The site on this HTH arsR-type domain-containing protein poses a mixed chemical problem. Its largely helical surface sets positively charged arginines and lysines beside a proline, a leucine, a tyrosine and a glycine, so a binder has to cover nonpolar surface while accommodating charges that are costly to take out of water.

Target sequence: MTVDELVQALGALASPQRLRVLAELGQESVHVSELARRVGMSRPLLYGHLTKLEQAGLVTSHHSVSPDGKALRHYEVVPFDLRVTPAIVAAAIAENPEEGP

Starting design, an 85-residue minibinder: SIPDILVERIEKYLKEEGVKVNEVFVGIYVDDGILLLSYVLDMNDFDYFDTINLTGKNYSVDELEKIMKKRIKKALEKRGVKFKN

The two are predicted to dock like this:
């Protein structure tokens, strides 16, 4: 894991609103309209959070077609287990010396 | 509010162009110190989402509408949506 990947994941997780989105998606894949209702967010705000989570690799989306022919965008959690300790941070810095000491 | 005005203007624009949309959503929020105008078009076949960075800018509602119309037309035409004009 690169330093940049670690920072992006931590940044995506550093939001109570995004943590709530993750908790809801941890139960099942959810259609965007339903997710917005469950977490009490406007759709533009929810899309912004989902984009940040997706860029960090923490959620993914797919399309399906409903019985009435409407394309439905669903989101689901990408299973992750992020462990952060001083030793892990030091190892990530040593592996990615983009900005040498 | 500015979001409500833009919803109305974009809905009118799409209706005049013969473009069918289920719903238009517009919101303004801050994400990581960046002020964003964010908008969603619920097109029956797909959703279109985009943002305009407002940080350090003094856009009028008219300017935002113009930017949105240009981007929406380009994006929807790429998806095969036909505009009258």
């Amino acid at each position: 894991m690169t330093v940049d990947e670690l920072v992006q994941a931590l940044g995506a997780l550093a939001s109570p609103q995004r943590l709530r989105v993750l908790a809801e998606l941890g139960q099942e894949s959810v259609h965007v309209s339903e997710l917005a209702r469950r977490v009490g967010m406007s759709r533009p705000l929810l899309y912004g959070h989902l984009t940040k989570l997706e860029q960090a690799g923490l959620v993914t989306s797919h399309h399906s077609v409903s019985p009435d022919g409407k394309a439905l965008r669903h989101y689901e959690v990408v299973p992750f287990d992020l462990r952060v300790t001083p030793a892990i941070v030091a190892a990530a810095i040593a592996e990615n010396p983009e900005e040498g000491p | 509010s500015i979001p409500d005005i833009l919803v109305e203007r974009i809905e009118k624009y799409l209706k005049e162009e013969g473009v069918k949309v289920n719903e238009v959503f517009v919101g303004i929020y801050v994400d990581d110190g960046i002020l964003l105008l964010s908008y969603v078009l619920d097109m029956n076949d797909f959703d279109y989402f985009d943002t305009i960075n407002l940080t350090g800018k003094n856009y009028s509602v008219d300017e935002l509408e113009k930017i949105m119309k240009k981007r929406i037309k380009k994006a929807l035409e790429k998806r095969g949506v036909k505009f009258k004009n």

All structures and outcomes here are computed, and none has been checked by experiment. Every mutation is in the binder, and each variant is made from and compared with the working design, meaning the best one so far.

## Variant 1: positions 26 and 42

V to I at position 26 with D to Y at position 42 yields a predicted looser binder. In the starting design, binder V26 on strand 1 only grazes target P44, while binder D42 on strand 2 forms a salt bridge with target R43. The variant has no reliable modelled pose. Losing the charge is a plausible cause, though this pair alone cannot separate the mutations.

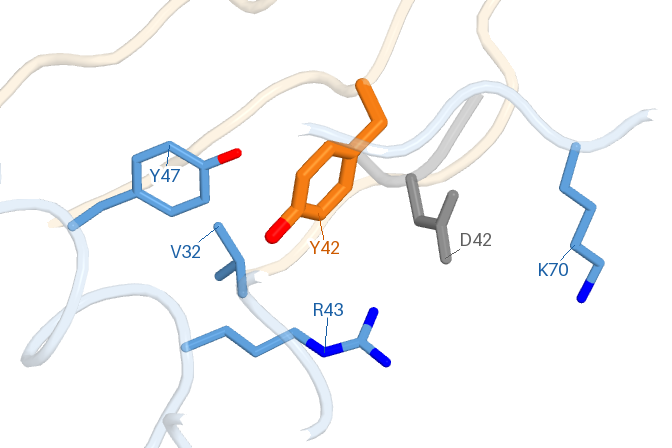
D to Y at position 42, with the old side chain gray, the new one orange, and target V32, R43, Y47 and K70 blue. Each close-up shows one of several predicted models, with close polar atoms joined by dashes; a bond that most other predictions lack is treated as absent in the text.

## Variant 2: position 23

Modelling suggests that, with E to L at position 23, the binder loses affinity. Binder E23 on strand 1 has no consistent target partner, and the variant cannot be placed with confidence, so the contacts do not explain this result.

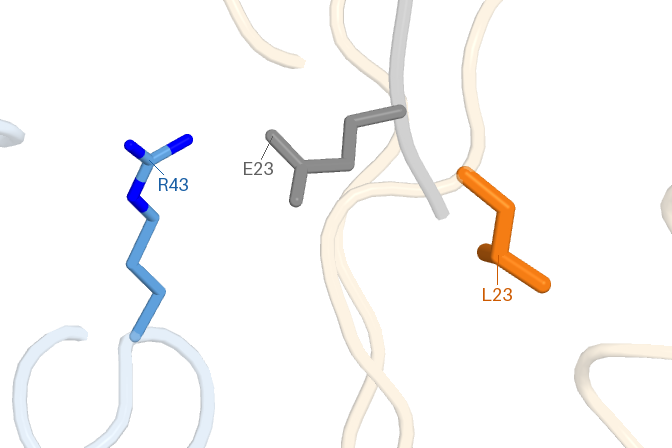
E to L at position 23 near target R43, with the variant overlaid on the working design's pose.

## Variant 3: position 42

For D to Y at position 42 alone, predicted affinity is diminished. No dependable pose emerges, but the substitution is evidently harmful without any change at position 26. A neutral, bulky tyrosine cannot replace the salt bridge to target R43, which suggests that the negative charge matters.

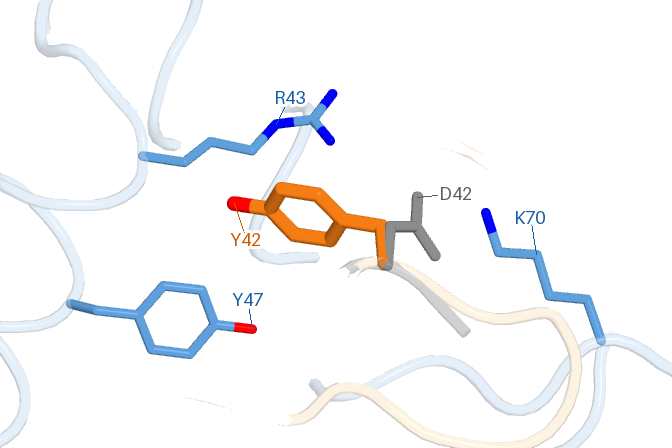
D to Y at position 42, overlaid on the working design's pose beside target R43, Y47 and K70.

## Variant 4: positions 29 and 49

The computed effect of Y to W at position 29 with F to I at position 49 is negative for binding. Binder Y29 on strand 1 rests against target L45, and binder F49 on strand 3 against target Y47. Enlarging one ring and removing the other could spoil either fit, and without a trustworthy pose the blame stays unassigned.

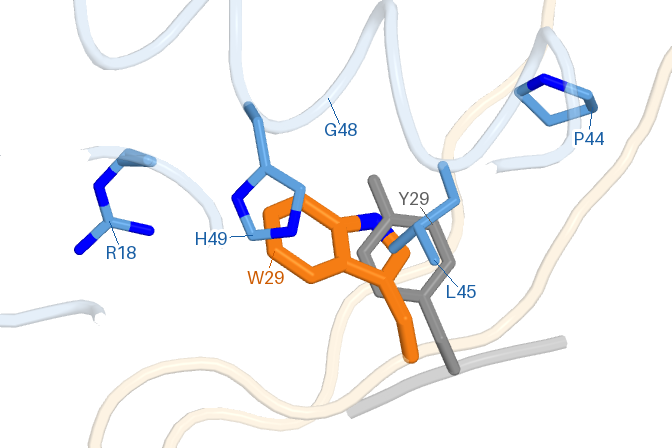
Y to W at position 29, with target R18, P44, L45, G48 and H49.

## Variant 5: positions 31 and 45

D to L at position 31 with D to E at position 45 yields a predicted tighter binder. Binder D31 on strand 1 pairs with target R18 and K52, whereas the leucine lies against target G48, H49 and K52. In a binder loop, D45 only brushes target A71, and the glutamate has no steady partner.

Elsewhere, binder D32 takes over the salt bridge to target R18 and leans on target K52, while binder D47 gains a salt bridge to target R73. The likely benefit is added nonpolar packing with charge pairing preserved next door, although neither mutation is tested alone. Both enter the working design.

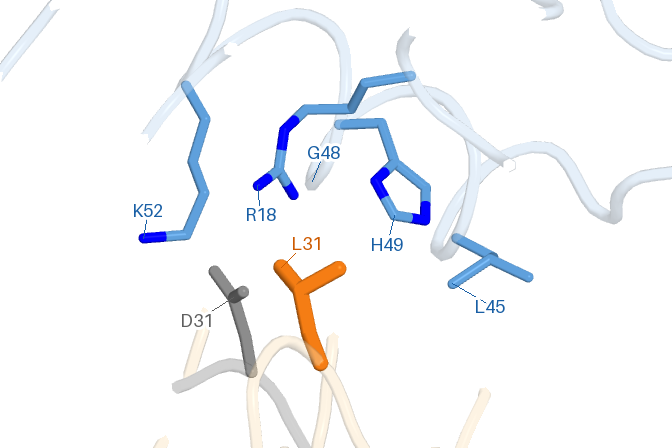
D to L at position 31, with target R18, L45, G48, H49 and K52.

## Variant 6: positions 31 and 38

With L to D at position 31 and S to Y at position 38, modelling suggests a large loss of affinity. The first removes the leucine that covers target G48, H49 and K52. The second puts a large ring on strand 2, where serine already meets target P44. Lost packing and crowding are both plausible, but the pose is too uncertain to tell.

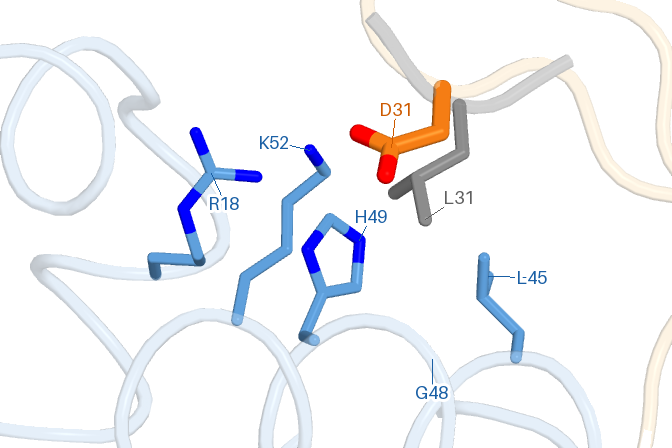
L to D at position 31, overlaid on the working design's pose near target R18, G48, H49 and K52.

## Variant 7: positions 22 and 47

After N to Q at position 22 and D to Y at position 47, predicted affinity is greatly diminished. Binder N22 on strand 1 hardly reaches target K70, while binder D47 on strand 3 hydrogen bonds to target Y47 and pairs with target R73. That makes the lost carboxylate the stronger suspect, though there is no reliable pose to check.

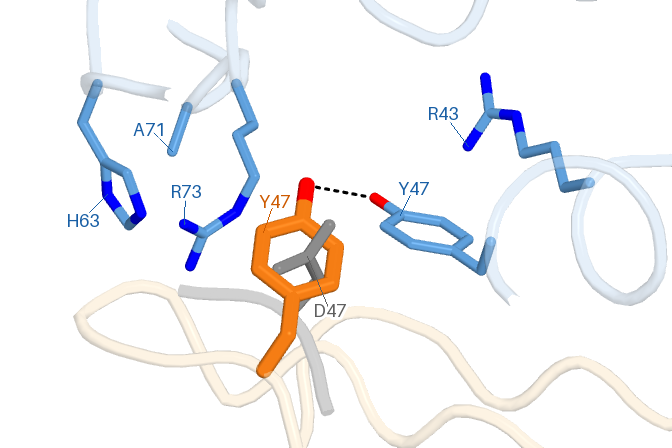
D to Y at binder position 47, with target R43, Y47, H63, A71 and R73.

## Variant 8: position 38

S to G at position 38 computes as strongly positive for binding. The serine presses against target P44, whereas glycine makes only glancing contact. Proline is rigid, and removing a polar side chain opposite its ring may let the binder's sheet settle more comfortably around it. A contact in a model is therefore not necessarily a helpful one. G38 joins the working design.

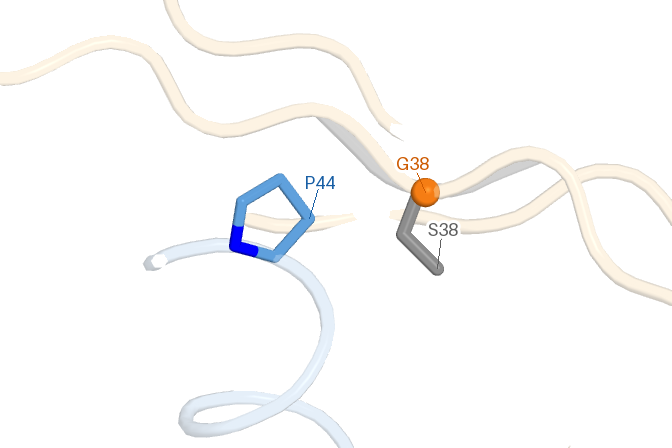
S to G at position 38, with target P44.

## Variant 9: positions 31 and 47

L to S at position 31 with D to W at position 47 is expected to yield a far looser binder. Serine offers little of leucine's nonpolar surface to target G48, H49 and K52, and tryptophan cannot accept a hydrogen bond from target Y47 as aspartate can. Either could account for the drop, and the complex is not modelled confidently.

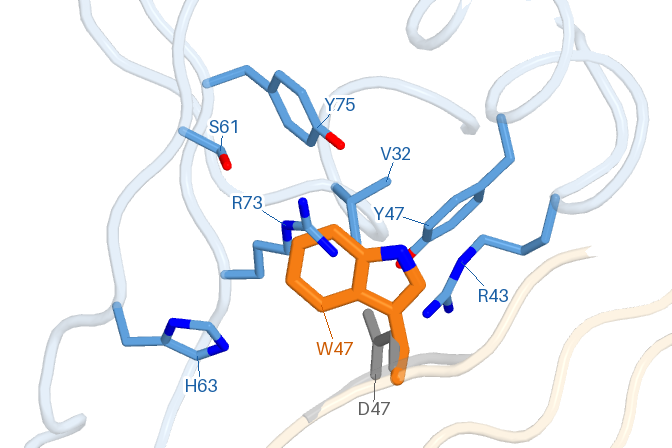
D to W at binder position 47, overlaid on the working design's pose near target R43, Y47, H63 and R73.

## Variant 10: positions 25 and 40

Modelling suggests that, upon F to W at position 25 and V to E at position 40, the binder loses affinity. On strand 1, binder F25 covers target R43 and P44, but tryptophan keeps only the arginine. On strand 2, binder V40 touches target P44 and Y47. The glutamate stays against that tyrosine, hydrogen bonds to it and forms a salt bridge with target R43, while binder D47 shifts its packing from target Y47 to target R73.

Both mutated positions let go of target P44, and the new polar contacts apparently do not repay that loss.

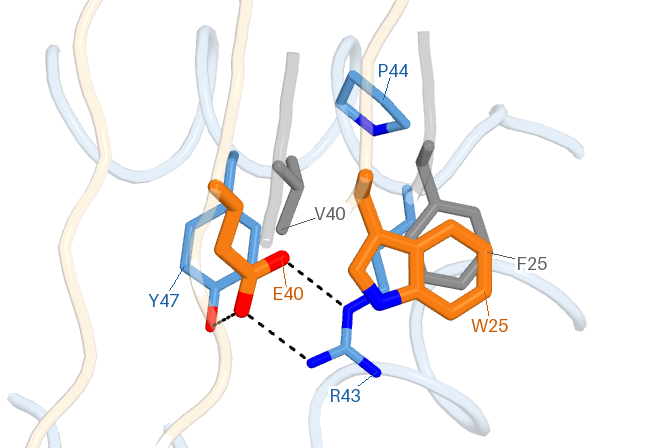
V to E at position 40 and F to W at position 25, with target R43, P44 and Y47.

## Variant 11: positions 25 and 31

With F to W at position 25 and L to P at position 31, predicted affinity falls sharply. No convincing pose remains. Besides replacing the phenylalanine over target R43 and P44, this variant removes the leucine beside target G48, H49 and K52. Proline also lacks a backbone NH and may distort strand 1, though its share is not isolated.

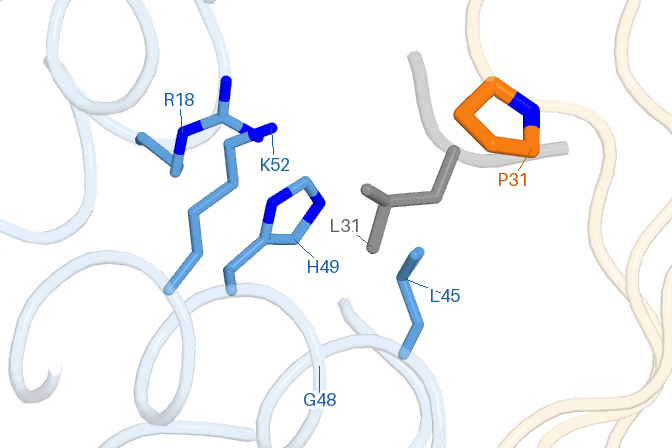
L to P at position 31, with target R18, L45, G48, H49 and K52.

## Variant 12: positions 27 and 42

The computed outcome of G to A at position 27 with D to E at position 42 is positive for binding. Binder G27 on strand 1 scarcely meets target P44, and alanine's methyl group now sits against it. Glutamate keeps the salt bridge to target R43 and, being one methylene longer, also reaches target Y47 with a hydrogen bond. Either small extension may contribute, and both are carried forward.

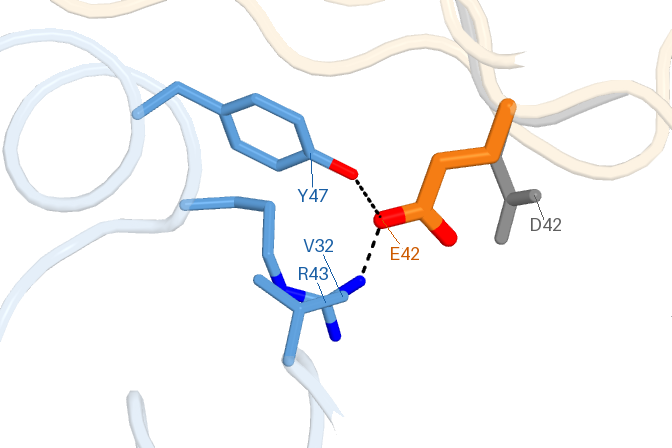
D to E at position 42, with target V32, R43 and Y47.

## Variant 13: positions 31 and 45

L to R at position 31 with E to P at position 45 yields a far looser binder in the prediction. Arginine still lies on target G48 and H49 but loses target K52, plausibly because like charges repel. The loop proline lightly touches target H63, where glutamate has no steady contact, and its backbone restriction could also carry a cost.

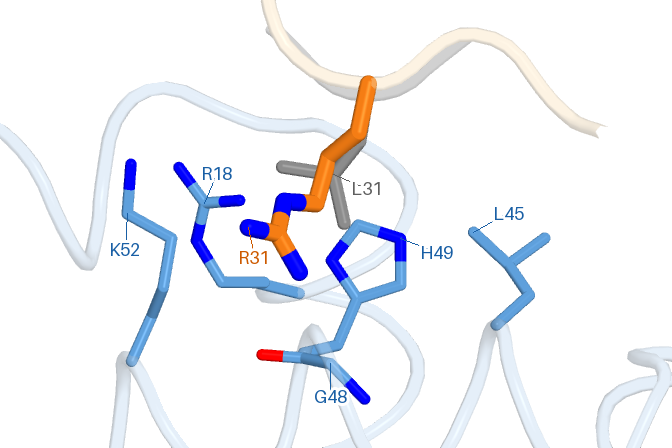
L to R at position 31, with target R18, L45, G48, H49 and K52.

## Variant 14: positions 31 and 42

Upon L to T at position 31 and E to R at position 42, the modelled binder loses much of its affinity. Threonine only skims target L45 and K52 in place of leucine's packing. Arginine gives up the bonds to target R43 and Y47 and just grazes target A71. A shorter side chain at one position and a reversed charge at the other may both contribute.

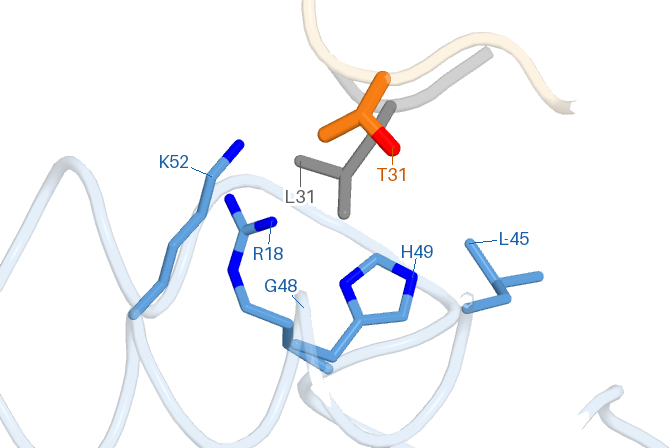
L to T at position 31, with target R18, L45, G48, H49 and K52.

## Variant 15: positions 32 and 46

For D to N at position 32 with F to D at position 46, both in loops, predicted affinity is much diminished. Binder D32 by now forms salt bridges with target R18 and K52, and neutral asparagine retains only the packing against the lysine. Binder F46 hardly touches target H63, whereas the aspartate rests on it, hydrogen bonds to it and pairs with target R73.

Binder V40 also gains contact with target R43, while binder E42 loses its hydrogen bond to target Y47. The new interactions seem unable to offset the lost ones.

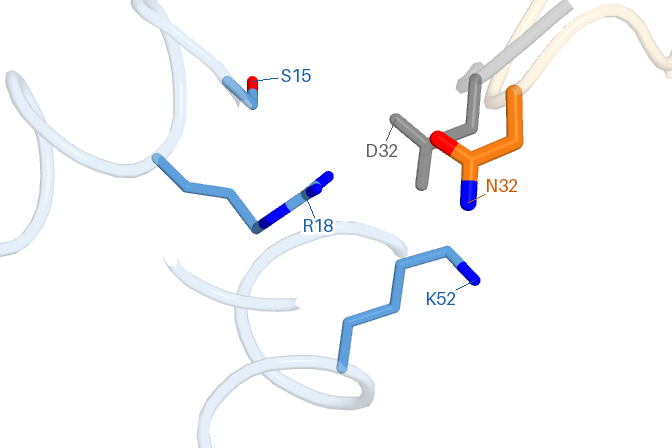
D to N at position 32, with target S15, R18 and K52.

## Variant 16: positions 38 and 49

G to F at position 38 with F to W at position 49 computes as strongly negative for binding. Glycine leaves room for target P44, and binder F49 now fits against target P44, Y47 and G48. Both mutations add bulk around the same proline, so crowding is a reasonable inference, although the variant's pose is unresolved.

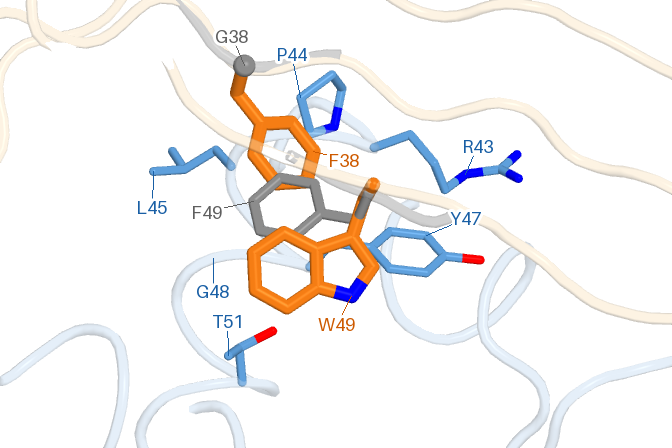
F to W at position 49 and G to F at position 38, overlaid on the working design's pose near target P44, L45, Y47 and G48.

## Variant 17: position 32

D to W at position 32 is predicted to yield a much looser binder. Tryptophan cannot reproduce the salt bridges to target R18 and K52, and no credible pose is found. Since size and charge change together, either might be responsible.

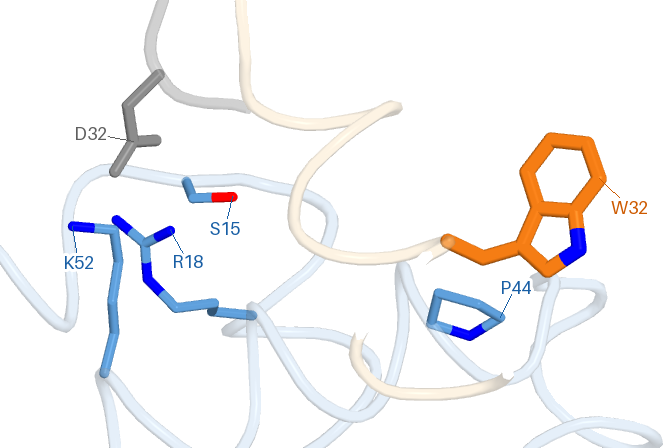
D to W at position 32, overlaid on the working design's pose with target S15, R18, P44 and K52.

## Variant 18: position 32

Modelling suggests that, with D to N at position 32 alone, the binder loses a great deal of affinity. Its placement on the target is uncertain. Asparagine is nearly the size of aspartate, which points to the charge facing target R18 and K52 as the important feature. This mutation could also suffice to explain variant 15.

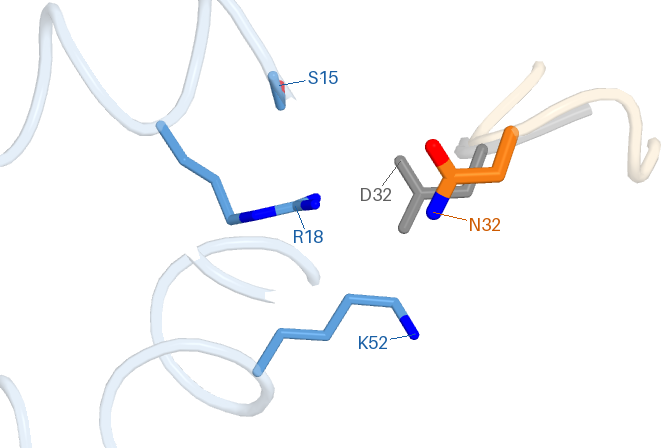
D to N at position 32, overlaid on the working design's pose with target S15, R18 and K52.

## Variant 19: position 49

With F to R at position 49, predicted affinity is diminished. Arginine stays against target Y47 and adds a hydrogen bond to target T51, but gives up the ring's contact with target P44 and G48. Binder Y29 also loses its hydrogen bond to the backbone of target P44, and binder D47 its packing against target Y47. The phenyl ring probably helps seat its neighbours as well.

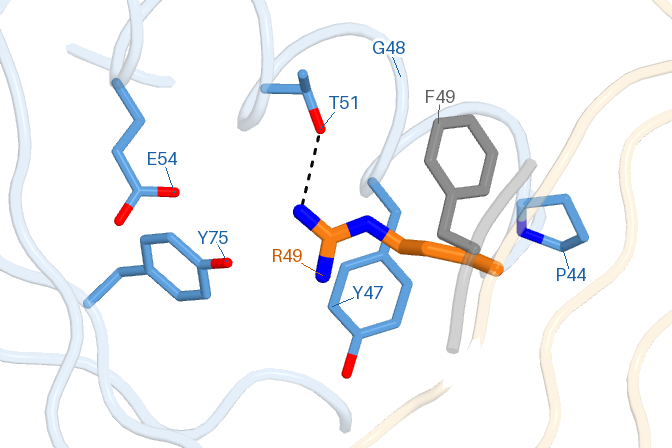
F to R at binder position 49, with target P44, Y47, G48 and T51.

## The best design and what the target favors

Variant 12 is the best overall, with predicted binding far better than the start. It carries G to A at position 27, D to L at 31, S to G at 38, and D to E at both 42 and 45, and its interface is modelled with confidence.

Final sequence: SIPDILVERIEKYLKEEGVKVNEVFVAIYVLDGILLLGYVLEMNEFDYFDTINLTGKNYSVDELEKIMKKRIKKALEKRGVKFKN

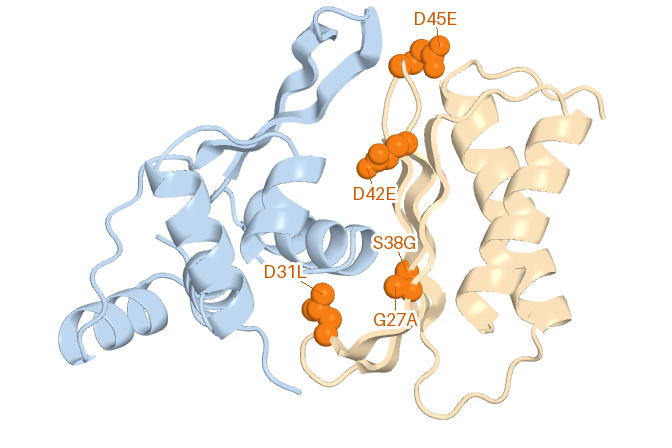
The whole final complex, with the target pale blue, the binder pale orange and the side chains that differ from the start as orange spheres.

The predictions favor a closely fitted, mostly nonpolar sheet face around target P44, made of binder F25, A27, Y29, V40 and F49, with glycine at position 38 leaving room. Beside it, they favor leucine at position 31 against target G48, H49 and K52. Every variant replacing that leucine fares far worse, although each carries another mutation too.

Around this patch they favor acids in particular places: binder D32 facing target R18 and K52, binder E42 reaching target R43 and Y47, and binder D47 hydrogen bonding to that same tyrosine. They argue against removing or reversing those charges, crowding the target's proline with larger rings, or trading its nonpolar cover for extra polar contacts.